Designing a minibinder against a BppU N-terminal domain-containing protein

A surface made mostly of beta strands, with aromatic rings lying among acidic, basic and amide groups, poses a chemical problem: a binder must cover the greasy parts while accommodating polar neighbours that would otherwise face water. The site here is such a surface, on a BppU N-terminal domain-containing protein from Desulfosporosinus.

Target sequence: MPYLTTGLIDNTTVERVRQSSRLTVEISNKDTSTVAIQIEGFLQSGTTKVKYVDEFFTLAAGTVELRTYYVQFDAYEFQFFVSSQFVDVSAWGKDVAGKITTAFRIIVEEVI

Starting minibinder, 90 residues long: MDPEELRKKLSEEKNFEILEFKYFPKYGKLFIRLNVPRNGKKAAVMALVEEDGKARVIVYDANTGDKEGEIVDVENLIDAIKEKVKKVLQ

Structure prediction before any mutation:
């Protein structure tokens, strides 16, 4: 299951307030060896997704990585490619004060 | 290079063990995982091939954590893997 996504997330301003200013991503390597991770972040511009995050790295066995991303867009999506089924990815949105505003279920994308 | 041609070229490499080769048509990405043994050691490879013909590749030793990564034209992917395996598994 090498591919994970948040799907397209609506973050449109409501009553002058944007739900989330930052997205925190937690990546936990529960495998017994080093794994490779690709993170891609996209913002929606009209009918087009524009990639603004592109990170490619390794993560040591049994470790956890926290990364935080700017998401003050009307819509955004994060995609994750991982080298092991024993990598867990969690993501949640935070407002400017650091309060958690949403938690996302990461969806495994099937190969068609 | 189309995915079938790339898979054939990867299969022609004696030392390359293909672990995953999956095309994601919704996203236009080809996901590849390999093991490449060398001199009693083994390197892991993860590559993503984009529609524009660029490939993102990382080669790493899962035991030491040594790694080498690059973005290359897909036509150079196999040579880039071989070069990085030598560096990672010195």
């Amino acid at each position: 299951m090498p591919y994970l996504t948040t799907g397209l997330i609506d973050n449109t301003t409501v009553e002058r307030v944007r739900q989330s200013s930052r997205l925190t991503v937690e990546i936990s390597n529960k495998d017994t060896s080093t794994v490779a991770i690709q993170i891609e972040g996209f913002l929606q511009s009209g009918t087009t997704k524009v990639k603004y995050v592109d990170e490619f790295f390794t993560l040591a066995a049994g470790t956890v990585e926290l990364r935080t991303y700017y998401v003050q867009f009307d819509a955004y999506e994060f995609q994750f490619f991982v080298s092991s089924q024993f990598v867990d990815v969690s993501a949640w949105g935070k407002d400017v004060a650091g309060k958690i505003t949403t938690a996302f279920r990461i969806i495994v994308e099937e190969v068609i | 290079m189309d995915p079938e041609e790339l898979r054939k070229k990867l299969s022609e490499e004696k030392n390359f063990e293909i672990l995953e080769f999956k095309y994601f048509p919704k996203y236009g990405k080809l996901f590849i995982r390999l093991n490449v043994p060398r001199n009693g050691k083994k390197a892991a490879v993860m590559a993503l091939v984009e529609e524009d013909g660029k490939a993102r590749v990382i080669v790493y030793d899962a035991n030491t954590g040594d790694k080498e990564g690059e973005i290359v034209d897909v036509e150079n992917l196999i040579d880039a893997i071989k070069e990085k395996v030598k560096k990672v598994l010195q």

All structures and outcomes here are computed, and none has been confirmed by experiment.

At the start, binder Phe31 and Leu48 rest against target Phe81, while binder Met46, Arg56 and Ile58 gather around target Phe56. Each mutant is made from the running best and compared with it, and mutations always refer to the binder.

Q: Is Y27R/K67Y predicted to strengthen or weaken binding?

A: It is predicted to strengthen it greatly, and becomes the running best. In a binder loop, Tyr27 hydrogen-bonds to target Glu109; arginine instead forms a salt bridge with target Glu77 and a hydrogen bond to Tyr3, despite the target's nearby Lys49. Binder Lys26 loses its salt bridge to target Glu109. On binder strand 5, Tyr67 keeps the lysine's contact with target Thr58 and adds Phe57. Either the new charge pairing or the broader packing could explain the gain.

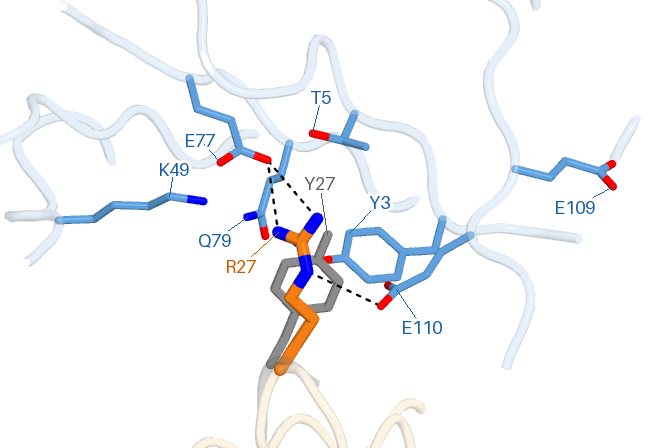
Y27R near target Tyr3, Lys49, Glu77 and Glu109, with the old side chain gray, the new one orange and target residues blue. These views use one predicted model apiece and draw its polar contacts as dashes; only those that persist from model to model count as bonds in the text.

Q: What verdict would you give P25I/F31I?

A: Very unfavourable; predicted binding falls sharply. On binder strand 2, Phe31 lies against target Pro2 and Phe81, whereas isoleucine keeps Phe81 but trades Pro2 for Met1. In the binder loop, Ile25 only grazes target Ile112, where the proline sits snugly. Losing the flat ring, the loop's stiffness or both may be responsible.

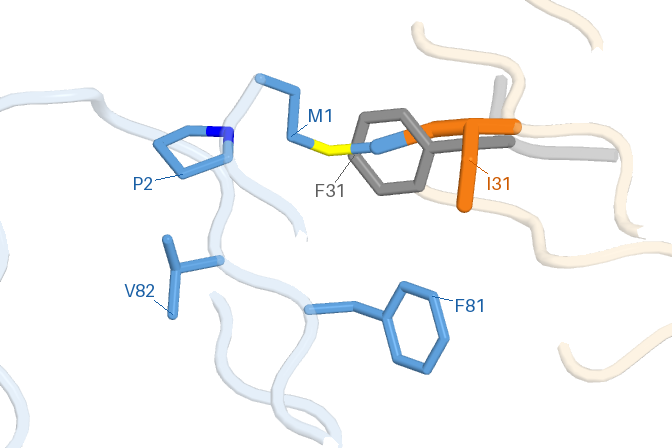
F31I beside target Met1, Pro2 and Phe81.

Q: Is E50Y/A62R neutral as far as binding goes?

A: No, it is predicted to be beneficial, and both mutations are carried forward. On binder strand 3, Glu50 pairs with target Lys51 but sits near the like-charged Glu40. Tyrosine gives up that pairing and hydrogen-bonds to target Gln38 and Glu40, plausibly relieving repulsion. Binder loop residue Arg62 retains the backbone hydrogen bonding to target Thr34 and adds contact with Ser33.

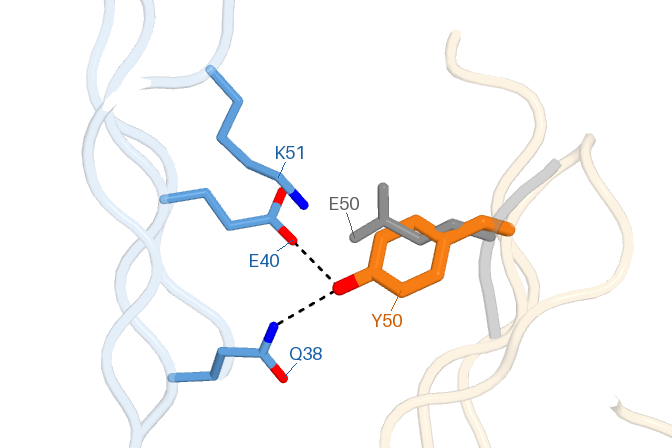
E50Y among target Gln38, Glu40 and Lys51.

Q: What is the expected outcome of F31V/Y60M relative to the running best?

A: Binding is likely much impaired. Binder Val31 reaches target Phe81 but not Pro2. On binder strand 4, Tyr60 covers target Thr34, Val35, Ala36 and Thr58 and hydrogen-bonds to Ser83; methionine loses both Ala36 and that bond. Each replacement seems to cover less than the ring it displaces.

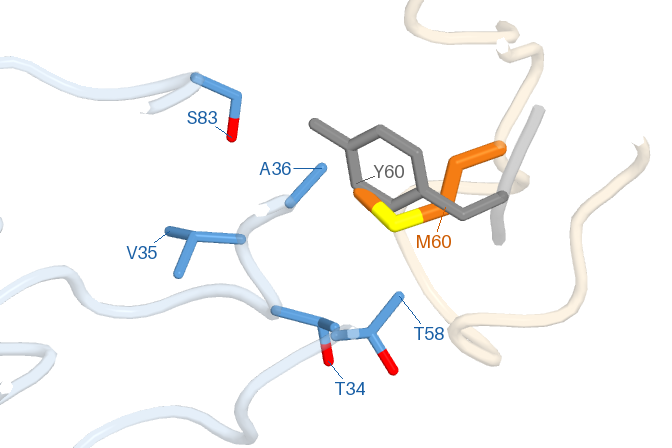
Y60M with target Thr34, Ala36, Thr58 and Ser83.

Q: Should F24K/Y50T strengthen or weaken binding?

A: It is predicted to weaken it. On binder strand 1, Phe24 lies against target Tyr3 and the stretch from Glu109 to Val111, while lysine merely brushes Glu110. Binder Thr50 appears too short to reach the tyrosine's partners, target Gln38 and Glu40. The salt bridge from binder Arg27 to target Glu77 also disappears.

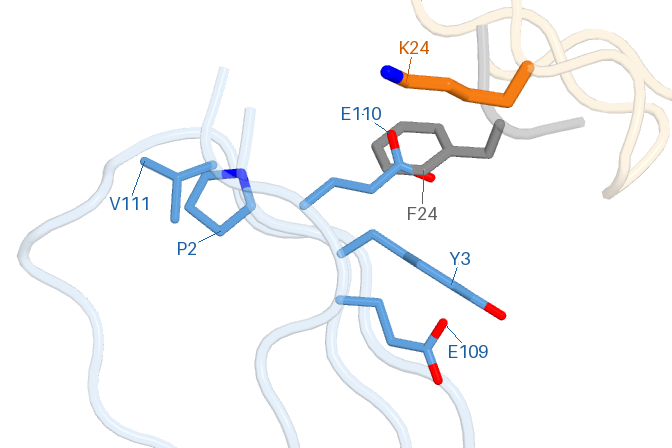
F24K near target Tyr3, Glu110 and Val111.

Q: How would you judge F31E/R62N?

A: Very unfavourable; computed binding drops steeply. The complex cannot be modelled with confidence, so the new contacts are unknown. Putting a carboxylate where binder Phe31 meets target Pro2 and Phe81 is probably costly, although the loop mutation may contribute.

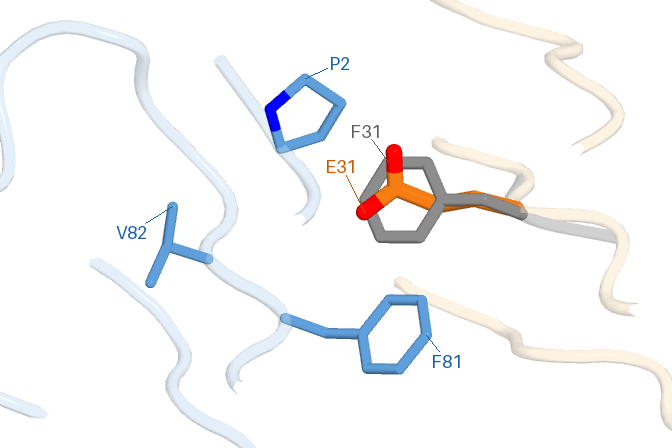
F31E with target Pro2, Phe81 and Val82.

Q: Is E20R/I71V a neutral change?

A: No, it is predicted to be detrimental. On binder strand 1, Arg20 settles against target Pro2, which the glutamate only skims. On strand 5, binder Val71 loses a faint contact with target Asp54. These small differences do not explain the decline.

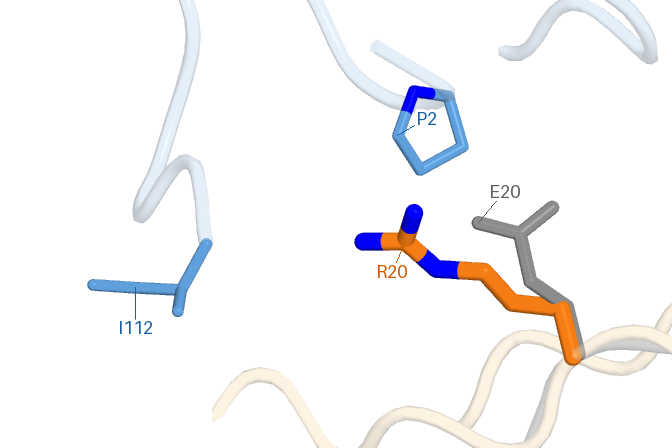
E20R near target Pro2 and Ile112.

Q: How is K26Q/Y60A expected to compare with the running best?

A: Binding is likely far weaker. Alanine removes the ring and hydroxyl of binder Tyr60, leaving no steady contact there, while binder Gln26 gives up only a glancing touch on target Ile112. The binder also shifts on the target, and its Arg27 parts from target Glu77. The missing ring is the more plausible cause, though it is not tested alone.

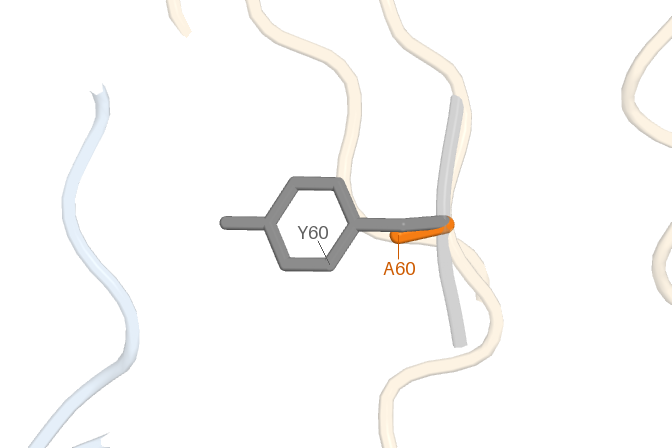
Y60A, with the old binder laid onto the new pose and no target residue close enough to draw.

Q: Is R33K/I71F predicted to strengthen or weaken binding?

A: Neither; predicted binding stays about the same, and the running best is unchanged. On binder strand 2, Lys33 reproduces the arginine's packing against target Ser83 and its hydrogen bond to that backbone, suggesting that either long donor can serve. Binder Phe71 finds no lasting contact.

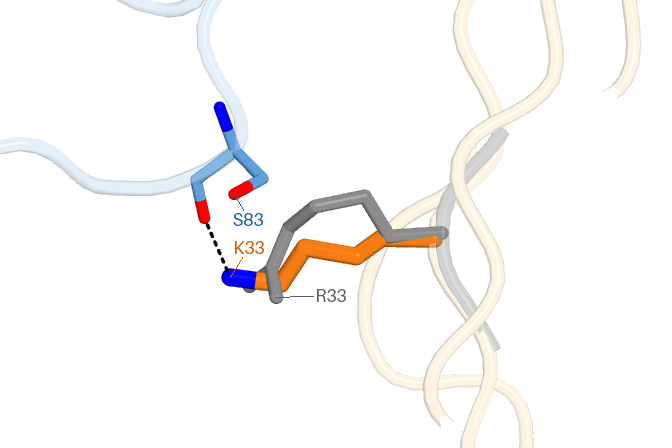
R33K beside target Ser83.

Q: What verdict would you give Y60W/G69S?

A: Unfavourable; predicted binding goes down. Binder Trp60 covers the tyrosine's patch but hydrogen-bonds to the backbone of target Thr34 instead of to Ser83. On binder strand 5, Ser69 hardly meets target Phe56, much like the glycine. Binder Phe24 and Arg27 lose contact with target Glu110 and Glu109, respectively, but the contacts offer no clear cause.

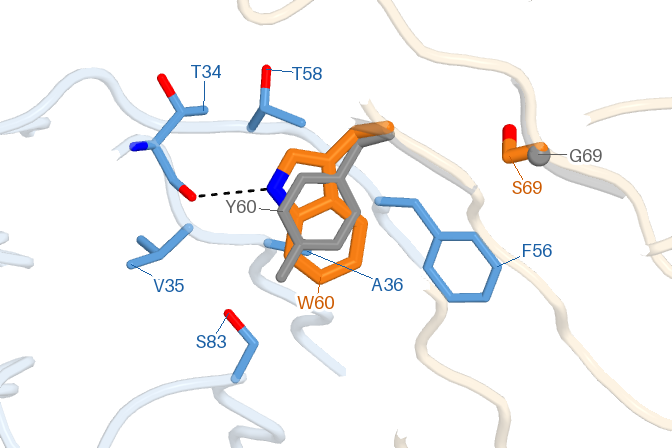
Y60W/G69S with target Thr34, Phe56, Thr58 and Ser83.

Q: Is Y23W/K29H neutral for binding?

A: No, the modelled effect is detrimental. On binder strand 2, Lys29 forms a salt bridge with target Glu40, hydrogen-bonds to Tyr3 and Gln79, and lies along Tyr3 and Phe81. Histidine, shorter and mostly uncharged, keeps only marginal contacts, which probably explains the loss. Binder position 23, on strand 1, scarcely reaches target Val111 with either ring.

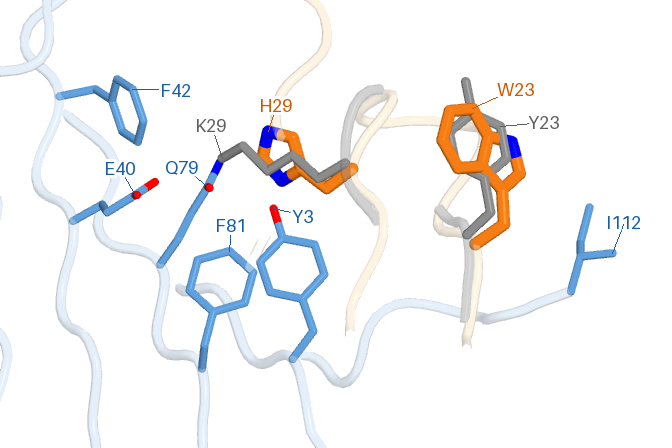
Y23W/K29H with target Tyr3, Glu40, Gln79 and Phe81.

Q: What outcome would you expect from K29Y/R33S?

A: Binding is likely impaired. Binder Tyr29 preserves the packing against target Tyr3 and Phe81 but lacks the lysine's salt bridge and hydrogen bonds, hinting that bulk alone is insufficient. Binder Ser33 also falls short of target Ser83, so the cost may be shared.

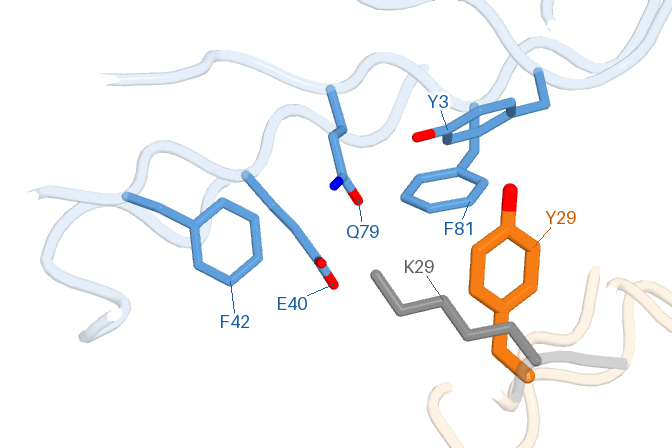
K29Y among target Tyr3, Glu40, Gln79 and Phe81.

Q: Would E20D/L48Q strengthen or weaken binding?

A: It is predicted to weaken it. On binder strand 3, Gln48 keeps the leucine's contact with target Phe81 and adds a hydrogen bond to Gln38, while binder Asp20 loses a slight touch on target Pro2. The new bond may not repay the cost of stripping water from an amide beside an aromatic ring.

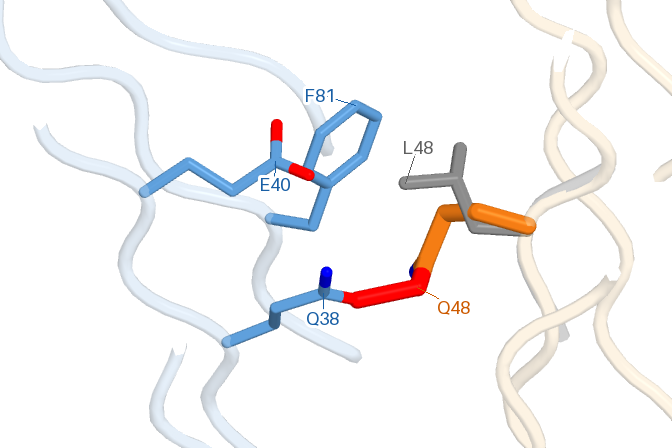
L48Q near target Gln38, Glu40 and Phe81.

Q: What is your verdict on R33V/R56F?

A: Unfavourable; modelled binding declines. On binder strand 4, phenylalanine keeps the arginine's packing against target Gln38 and Phe56 but cannot form its salt bridge with Asp54. Binder Val33 loses hold of target Ser83. Either lost polar interaction could matter.

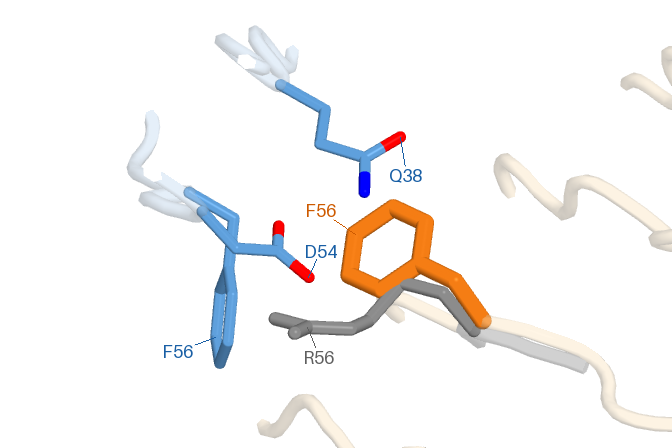
R56F beside target Gln38, Asp54 and Phe56.

Q: Is L48I/Y60W a neutral change?

A: No, it is predicted to be beneficial, and becomes the running best. Binder Ile48 stays against target Phe81 and adds Gln38 while remaining nonpolar, and binder Arg56 gains a hydrogen bond to that same glutamine. Binder Trp60 again bonds to the backbone of target Thr34. Because Y60W fares worse when paired with G69S, the contrast suggests that L48I helps, G69S hurts, or both; the tryptophan's own effect is unresolved.

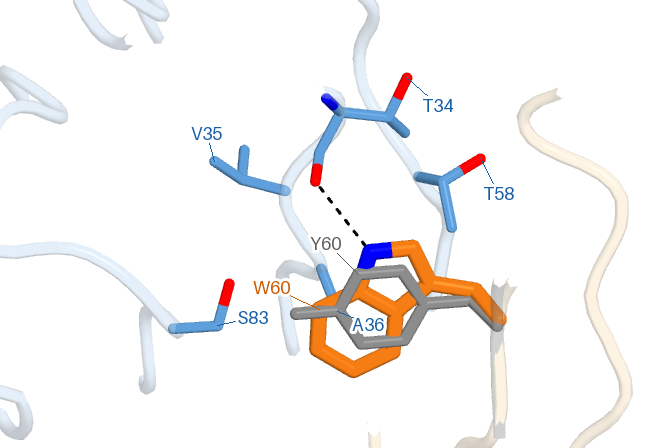
Y60W with target Thr34, Val35, Ala36, Thr58 and Ser83.

Q: What is the expected outcome of R56I/Y67I against the running best?

A: Binding is likely impaired. Binder Ile67 touches target Phe56, Phe57 and Thr58, just as the tyrosine does. Binder Ile56 also keeps its packing partners but forfeits the salt bridge to target Asp54 and the hydrogen bond to Gln38, making it the likelier source of the loss.

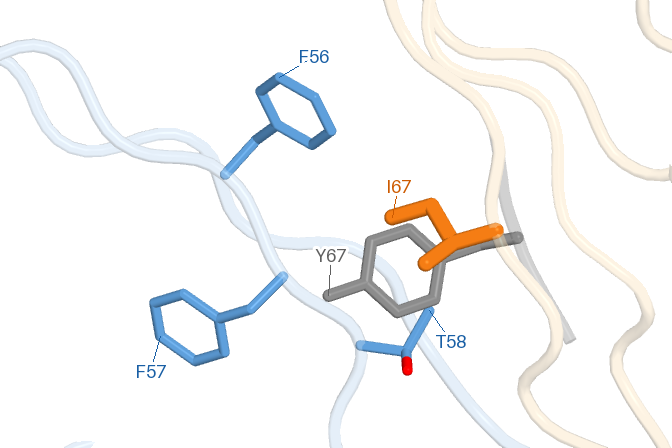
Y67I against target Phe56, Phe57 and Thr58.

Q: Is Y50R/R56Y predicted to strengthen or weaken binding?

A: It is predicted to weaken it greatly. Binder Arg50 loses the tyrosine's hydrogen bond to target Glu40 and brings positive charge near Lys51. Binder Tyr56 hydrogen-bonds to target Glu40, Lys51 and Asp54, but the salt bridge is gone, and binder Lys29 loses its bonds to target Tyr3 and Gln79. The new hydrogen bonds apparently cannot offset these changes.

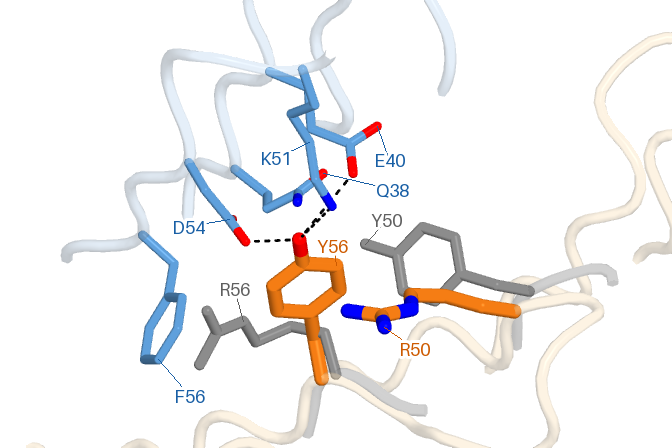
Y50R/R56Y among target Gln38, Glu40, Lys51 and Asp54.

Q: What verdict would you give I48F/R62P?

A: Very unfavourable; predicted binding falls a long way. Binder Phe48 adds target Phe56 to its contacts, yet binder Arg27 and Lys29 lose their packing against target Tyr3, perhaps because the larger ring crowds the interface. Binder Pro62 retains the backbone bonding to target Thr34 but loses Ser33, and might strain the loop.

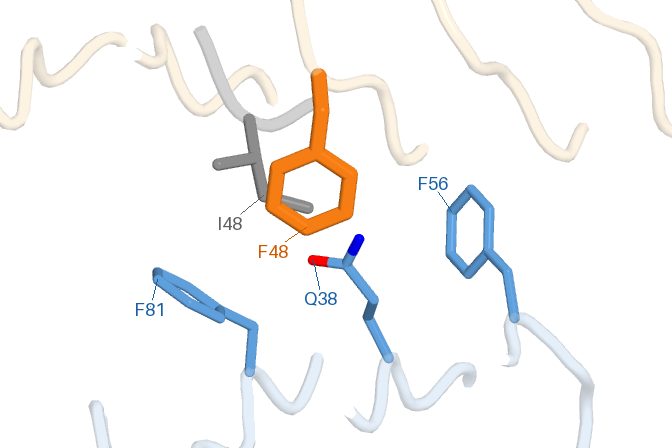
I48F near target Gln38, Phe56 and Phe81.

The overall best design carries Y27R/L48I/E50Y/Y60W/A62R/K67Y. It is predicted to bind far better than the start, and its interface is modelled with confidence.

Final sequence: MDPEELRKKLSEEKNFEILEFKYFPKRGKLFIRLNVPRNGKKAAVMAIVYEDGKARVIVWDRNTGDYEGEIVDVENLIDAIKEKVKKVLQ

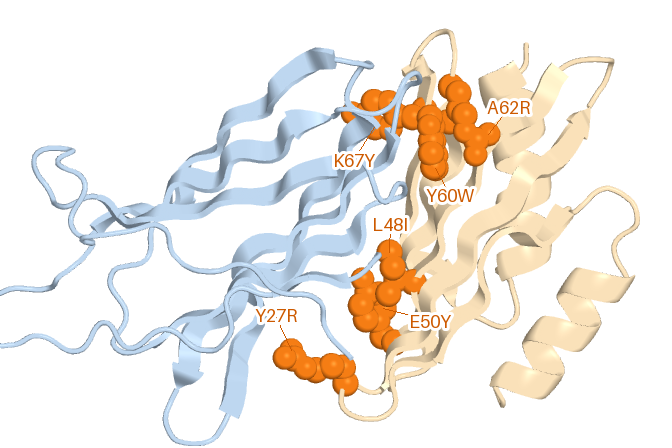
The final complex, with the target pale blue, the binder pale orange and side chains that differ from the start as orange spheres.

Since the mutations come in pairs, preferences at single positions are inferences. The predictions favor a nonpolar centre, with binder Phe31, Met46 and Ile48 around target Phe81, flanked by aromatic rings: binder Phe24 against target Tyr3 and Val111, and tyrosine or tryptophan at binder position 60 over target Thr34 to Ala36. Binder Tyr67 extends the cover across target Phe56 to Thr58.

Around this packing, they favor long side chains matched to the target's acids: binder Arg27 for target Glu77, binder Lys29 and the uncharged donor Tyr50 for target Glu40, and binder Arg56 for target Asp54. Arginine or lysine at binder position 33 reaches target Ser83, and the backbone at binder position 62 holds target Thr34. On the binder, the predictions argue against removing the rings at 24, 31 and 60, losing the positive charge at 29 or 56, placing a short or positive side chain at 50, and making 48 polar or bulky, even when a replacement adds contacts of its own.